The surface covered by this nanobody lies on a BlaI/MecI/CopY family transcriptional regulator from Bacteroidaceae. It spans strands, neighbouring loops and parts of helices, mixing exposed hydrophobic side chains with charged ones.

Target sequence: MRPLTEREEEVMNFFWESGALSVRDVVTLHDEPRPSRTTVATFVKFLEQKGYLDHKAESTGFIYFPIIEREDYCGQNLKSVIRRYFDNS

Starting nanobody: QVQLVESGGGLVQAGGSLRLSCAASGFTISPNYTWWYRQAPGKEREWVAAISSSGRLIWYADSVKGRFTISRDNAKNTVYLQMNSLKPEDTAVYYCNVHRRLSLGGSEEYWGQGTQVTVSA

Predicted complex (target, then binder):
């Protein structure tokens, strides 16, 4: 599982905290100044392509939800850091 | 054959409780996200609760937070919705939904037939 960029992690945290969200919901959850809807849609698409999110069709559009949990993402990154540390020591 | 069967609906007075069940057959429910939706007469179907494949991610619509609890029993291949402090506005047909990712990419949605919940004032 490839680690996320800082910006991708920021977007994923909205999903880990709030669950199912549309692109508009993610925009609304940002502090001012808010990113454009197009910018958020791009990151949501990247996260879906990387396998962190999936979507469902609703009457008003797509909602997205996390399929990689924060605990699993953090655990994998921690294992990587621990492995590198012990291997280098 | 894939099938989801909801049960446990009924008539209850405001302030009461009901426990809904969603039993799956033809597939294993646990590696999939399971959602509870509801649809009141004349309204769009809306999700109210979800539980992740591991059971560690659980979330609720704001309208039901603190009153509803989703859980699962993997041995029985069943997901539950405990509904407490019911209000007349909770009256709806409740549907179980499973979002299943396919090995070749994409996903499938499975729906039960629904169970009626009616909350009288």
């Amino acid at each position: 599982m490839r680690p996320l960029t800082e910006r991708e992690e920021e977007v994923m945290n909205f999903f880990w905290e709030s669950g199912a969200l549309s692109v508009r919901d993610v925009v609304t959850l940002h502090d001012e100044p808010r990113p454009s809807r197009t910018t958020v849609a791009t990151f949501v698409k990247f996260l879906e392509q990387k396998g962190y999110l999936d979507h469902k069709a609703e009457s008003t559009g797509f909602i997205y939800f996390p399929i990689i949990e924060r605990e699993d993402y953090c655990g994998q990154n921690l294992k990587s850091v621990i492995r590198r540390y012990f291997d280098n020591s | 054959q894939v099938q989801l069967v909801e049960s446990g609906g009924g008539l209850v007075q405001a302030g009461g409780s009901l426990r809904l069940s969603c039993a799956a057959s033809g597939f294993t429910i646990s590696p999939n996200y399971t959602w509870w939706y509801r649809q009141a007469p004349g309204k769009e179907r809306e999700w109210v609760a979800a539980i992740s494949s591991s059971g560690r991610l659980i979330w609720y619509a704001d309208s039901v937070k603190g009153r509803f609890t989703i859980s699962r029993d993997n041995a029985k291949n069943t997901v539950y919705l405990q509904m407490n402090s019911l209000k007349p506005e909770d009256t709806a047909v409740y549907y179980c939904n499973v979002h299943r990712r396919l090995s070749l990419g994409g996903s499938e949605e499975y729906w039960g037939q629904g169970t009626q919940v009616t909350v009288s004032a």

Numbering runs sequentially along each chain rather than following an antibody scheme. All structures and outcomes here are computed predictions, untested by experiment. Each variant is compared with the template, the best design up to that point, and every swap is in the binder.

## Variant 1: L57M

Given L57M in CDR2, the model expects improved binding. Methionine lies against target Pro66 and Glu69, as leucine does, while binder Ser52 loses its hydrogen bond to Glu69. The flexible, unbranched chain may fit better, but the contacts do not explain the gain. Met57 enters the template.

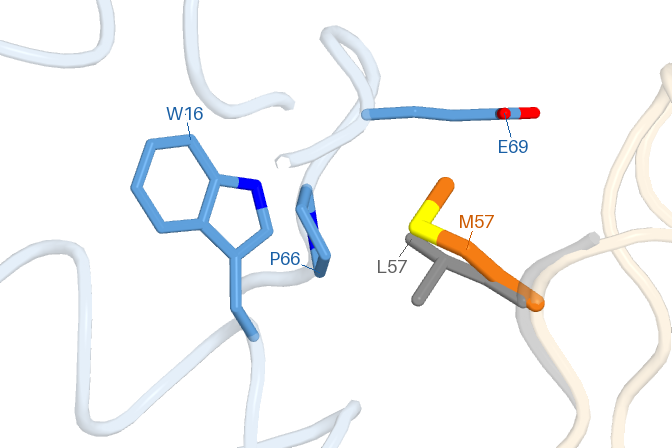
L57M beside target Trp16, Pro66 and Glu69, with the old side chain gray, the new one orange and target residues blue. In every panel, a dashed line is a polar contact in that particular model; the text counts only contacts that most of the models share.

## Variant 2: Y33H/S52P/R56Y

The sequence containing Y33H/S52P/R56Y is predicted to bind far more loosely, and the model cannot place it reliably. In the template, Tyr33 of CDR1 rests on target Phe65 and Ile67 and hydrogen-bonds to the Pro66 backbone. In CDR2, Ser52 grazes target Glu69, while Arg56 forms salt bridges with Glu69 and Asp72. Lost packing, lost charge or a proline-distorted loop could each contribute.

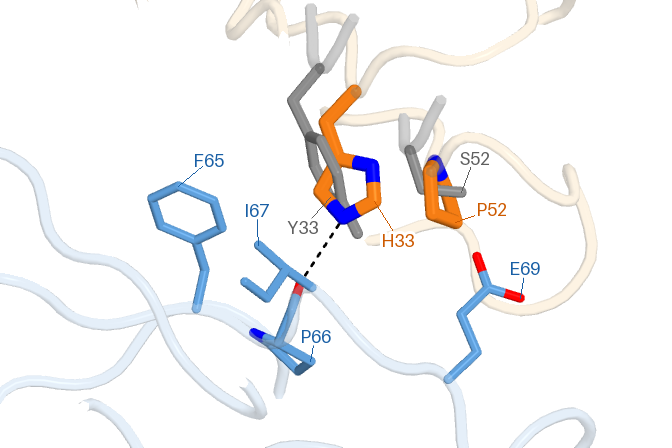
Y33H and S52P with target Phe65, Pro66, Ile67 and Glu69.

## Variant 3: H99F

The H99F variant shows better predicted binding. This CDR3 position gives up a hydrogen bond to target Asp54 but stays against Lys56 and Phe65. Binder Arg101 leaves target Ile67 and bonds to the His55 backbone, and binder Tyr37 trades packing on Lys56 for a hydrogen bond. A nonpolar ring probably suits the target's phenyl ring and lysine stem better than histidine does. Phe99 is kept.

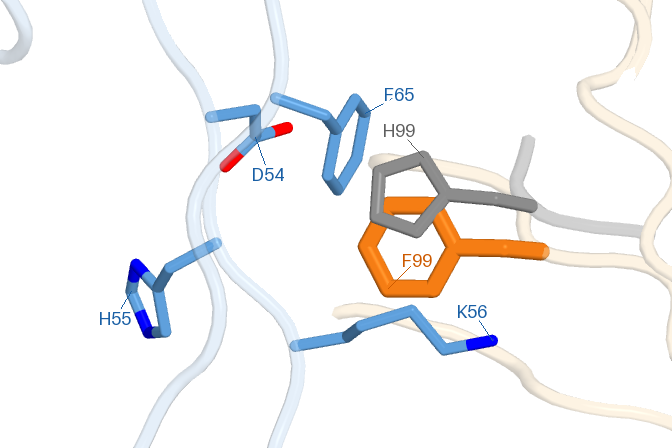
H99F with target Asp54, His55, Lys56 and Phe65.

## Variant 4: Y33W/W35Y/S54H

In the prediction, Y33W/W35Y/S54H appears to compromise binding severely, leaving no dependable pose. The swaps alter the Tyr33 contacts, the Trp35 ring that covers target Ala20, Lys56, Ile63 and Phe65, and the Ser54 hydrogen bond to target Glu69. Both CDR1 positions remain aromatic, so shape may matter, though the CDR2 swap could also be responsible.

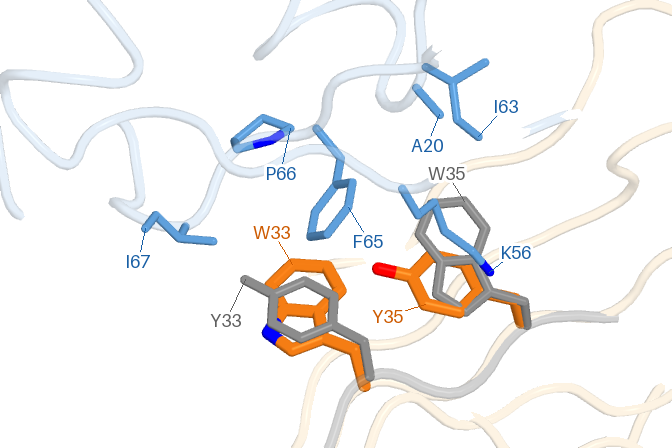
Y33W and W35Y, overlaid on the template's pose, with target Ala20, Lys56, Ile63, Phe65, Pro66 and Ile67.

## Variant 5: F99A

Given F99A, the model expects greatly diminished binding. Alanine makes no lasting contact where phenylalanine meets target Lys56 and Phe65, and binder Arg101 loses its bond to the His55 backbone. Small gains at binder Tyr33 and Ser52 do not compensate. A methyl group seems too short to fill this space.

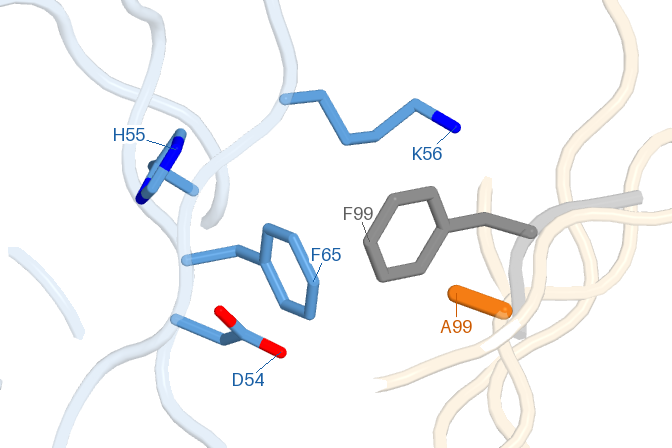
F99A with target Asp54, His55, Lys56 and Phe65.

## Variant 6: I29F/S30E/M57L

The sequence containing I29F/S30E/M57L is computed to bind much more loosely. CDR1 positions 29 and 30 make no stable target contact before or after. Leu57 touches only target Glu69, whereas Met57 in the current template also reaches Pro66 and Ile67. That loss agrees with variant 1, but the CDR1 swaps may add to it by reshaping their loop.

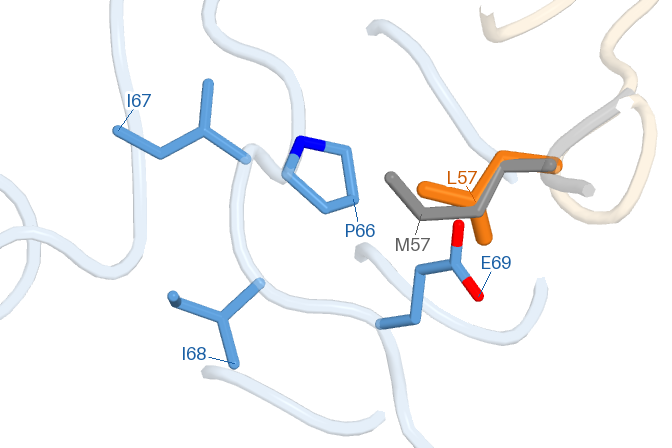
M57L with target Pro66, Ile67, Ile68 and Glu69.

## Variant 7: M57L/F99H/E109D

The M57L/F99H/E109D variant shows much poorer predicted binding. Leu57 loses target Ile67, His99 regains its bond to Asp54, and Asp109 in CDR3 keeps the salt bridge that glutamate makes with Lys56. Two favorable swaps are undone together, which plausibly explains much of the decline and leaves the effect of E109D unresolved.

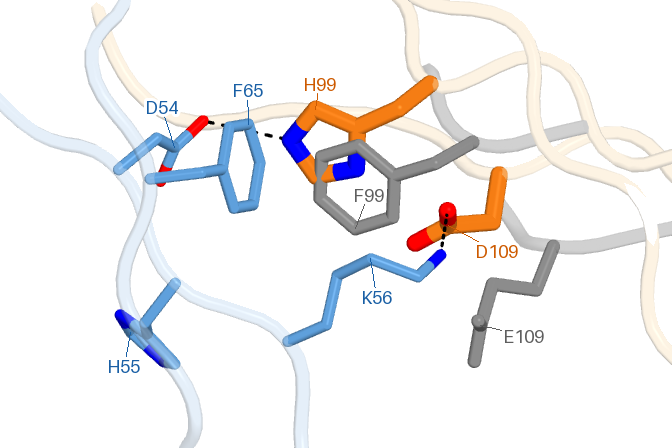
F99H and E109D with target Asp54, His55, Lys56 and Phe65.

## Variant 8: Y33A

According to the model, Y33A appears to compromise binding severely, and no trustworthy pose emerges. Alanine lacks both the ring that meets target Phe65 and Ile67 and the hydroxyl suited to bonding with the Pro66 backbone. Because this swap stands alone, it marks Tyr33 as a likely anchor.

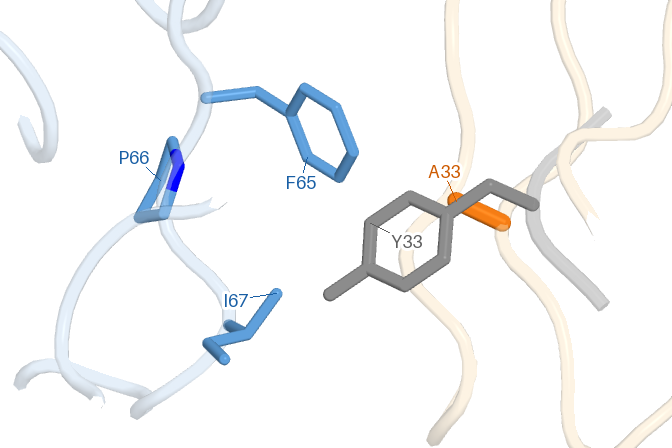
Y33A with target Phe65, Pro66 and Ile67.

## Variant 9: S30D/F99W/E109D

Given S30D/F99W/E109D, the model expects diminished binding. Position 30 stays off the target, and Trp99 adds target Asp54 to its contacts with Lys56 and Phe65. The shorter Asp109 now scarcely reaches Lys56, and binder Arg101 loses its bond to the His55 backbone. The missing salt bridge is a possible cause, but no swap is isolated.

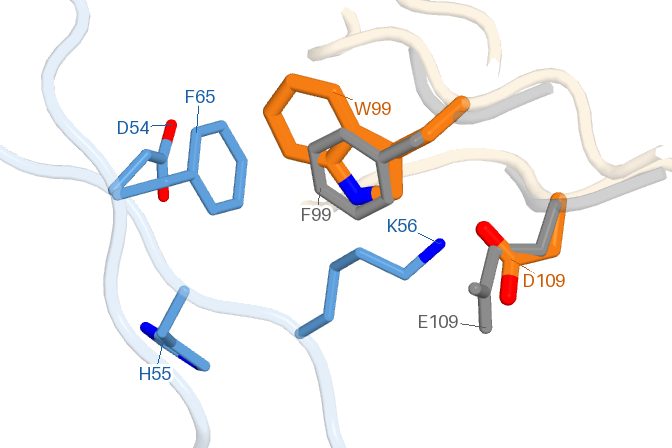
F99W and E109D with target Asp54, His55, Lys56 and Phe65.

## Variant 10: S30D/S52K/G55S

The sequence containing S30D/S52K/G55S is predicted to bind more tightly. None of the three old residues holds a persistent target contact, and of the new ones only Lys52 does, lying against Ile67, presumably through its hydrocarbon stem. Binder Met57 gains target Ile68, Arg56 gains Glu71, and Tyr33 shifts its packing from Ile67 to Pro66. CDR2 seems to sit more snugly, although the credit cannot be divided. All three swaps join the template.

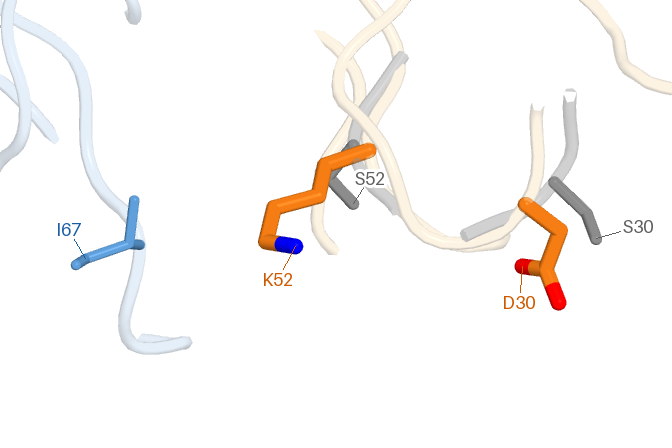
S52K and S30D with target Ile67.

## Variant 11: F99Q

The F99Q variant shows poorer predicted binding. Glutamine hydrogen-bonds to the backbone of target His55 but gives up the packing of phenylalanine against Asp54, Lys56 and Phe65. As with histidine, a polar bond appears not to repay the loss of nonpolar surface.

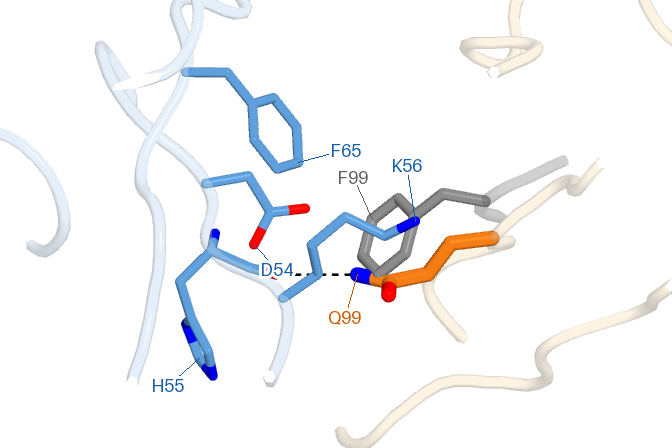
F99Q with target Asp54, His55, Lys56 and Phe65.

## Variant 12: Y33V

In the computed result, Y33V appears to compromise binding. Valine still touches target Phe65, but loses both the packing against Pro66 and the hydrogen bond to its backbone. A short hydrophobic side chain seems to do only part of the job.

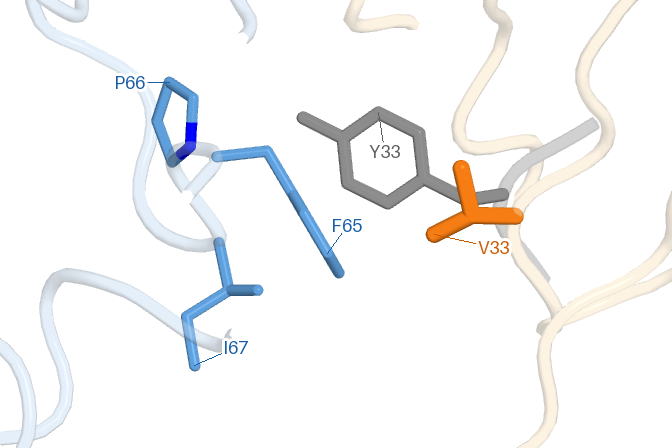
Y33V with target Phe65, Pro66 and Ile67.

## Variant 13: F99W

Given F99W, the model expects essentially unaltered binding. Tryptophan meets the same target residues as phenylalanine, Asp54, Lys56 and Phe65, so the site seems to accept either large ring. This casts suspicion on E109D in variant 9, although the template has since changed. Phe99 stays.

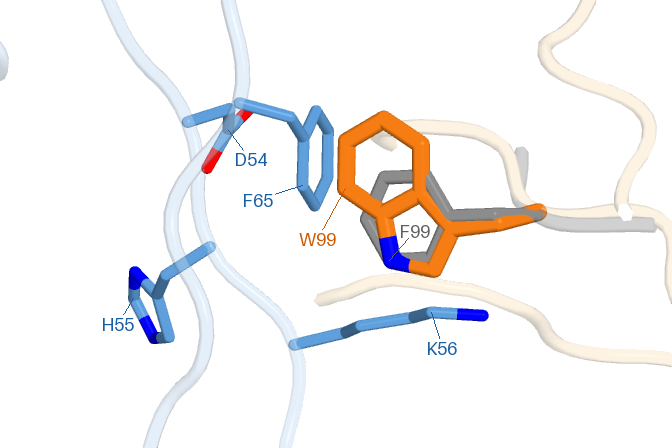
F99W with target Asp54, His55, Lys56 and Phe65.

## Variant 14: E109Q

The sequence containing E109Q is predicted to bind about as tightly as the template. The salt bridge to target Lys56 gives way to a hydrogen bond and packing with that lysine, plus a bond to the Ala57 backbone. Glutamine matches glutamate in length, so reach and hydrogen bonding may matter more than charge. Glu109 is retained.

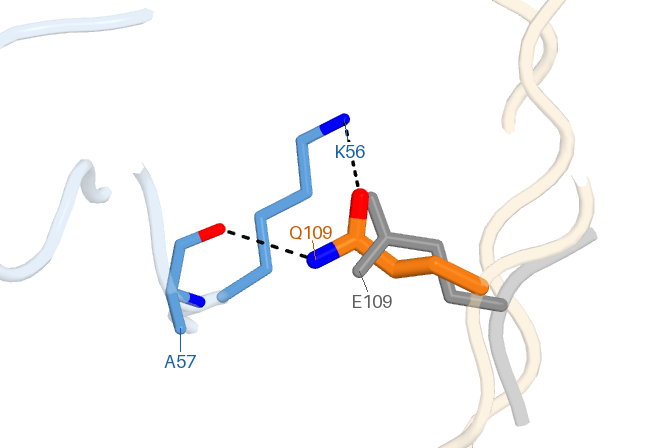
E109Q with target Lys56 and Ala57.

## Variant 15: Y33N/F99H/R101H

The Y33N/F99H/R101H variant shows far poorer predicted binding, with no credible placement on the target. It replaces two rings that flank target Phe65, along with the CDR3 arginine that forms a salt bridge to Asp54. Other variants already show positions 33 and 99 to be sensitive, so the share due to R101H is unknown.

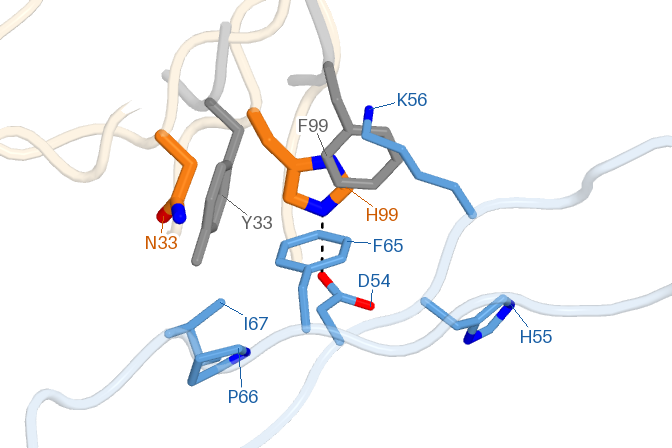
F99H and Y33N with target Asp54, His55, Lys56, Phe65, Pro66 and Ile67.

## Variant 16: Y33M

By prediction, Y33M appears to compromise binding. Like valine, methionine keeps target Phe65 but neither packs against Pro66 nor bonds to its backbone. Extra hydrophobic length apparently cannot replace a ring tipped with a hydroxyl.

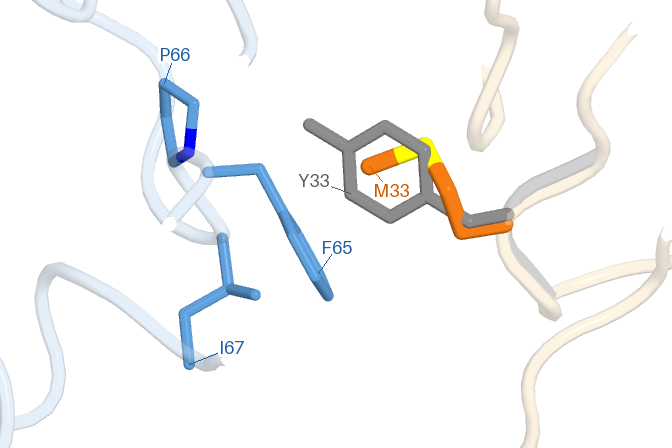
Y33M with target Phe65, Pro66 and Ile67.

## What the target asks of a binder

The best design is variant 10, which carries S30D/S52K/G55S/L57M/H99F. Its modelled interface is confident, and its predicted binding is far better than that of the starting nanobody.

Final nanobody: QVQLVESGGGLVQAGGSLRLSCAASGFTIDPNYTWWYRQAPGKEREWVAAIKSSSRMIWYADSVKGRFTISRDNAKNTVYLQMNSLKPEDTAVYYCNVFRRLSLGGSEEYWGQGTQVTVSA

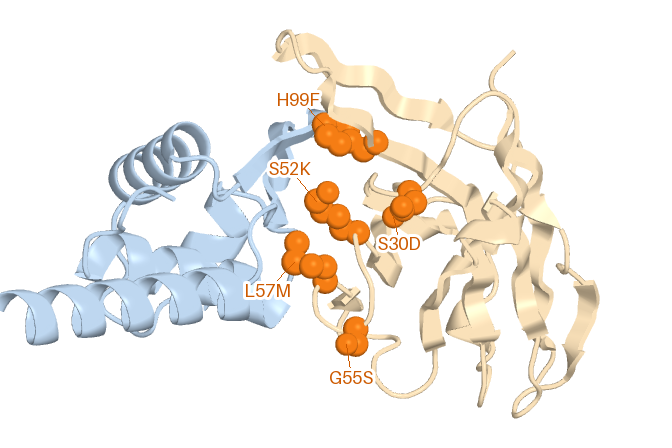
The final complex, with the target pale blue, the binder pale orange and side chains that differ from the start as orange spheres.

The predictions favor aromatic side chains around target Phe65. Binder position 33 does best as tyrosine, which also bonds to the Pro66 backbone, and position 99 as phenylalanine or tryptophan. Binder Trp35 completes this cluster, though it is never varied alone.

Along target Pro66 to Glu69, the predictions prefer methionine to leucine at binder position 57, with Lys52 and Arg56 alongside it in the best design. Target Lys56 is met by binder Tyr37, Asn97 and a long polar residue at 109, either glutamate or glutamine, while binder Arg101 pairs with target Asp54.

The swaps to avoid are alanine, valine or methionine at 33, small or polar residues at 99 and, less certainly, the shorter aspartate at 109.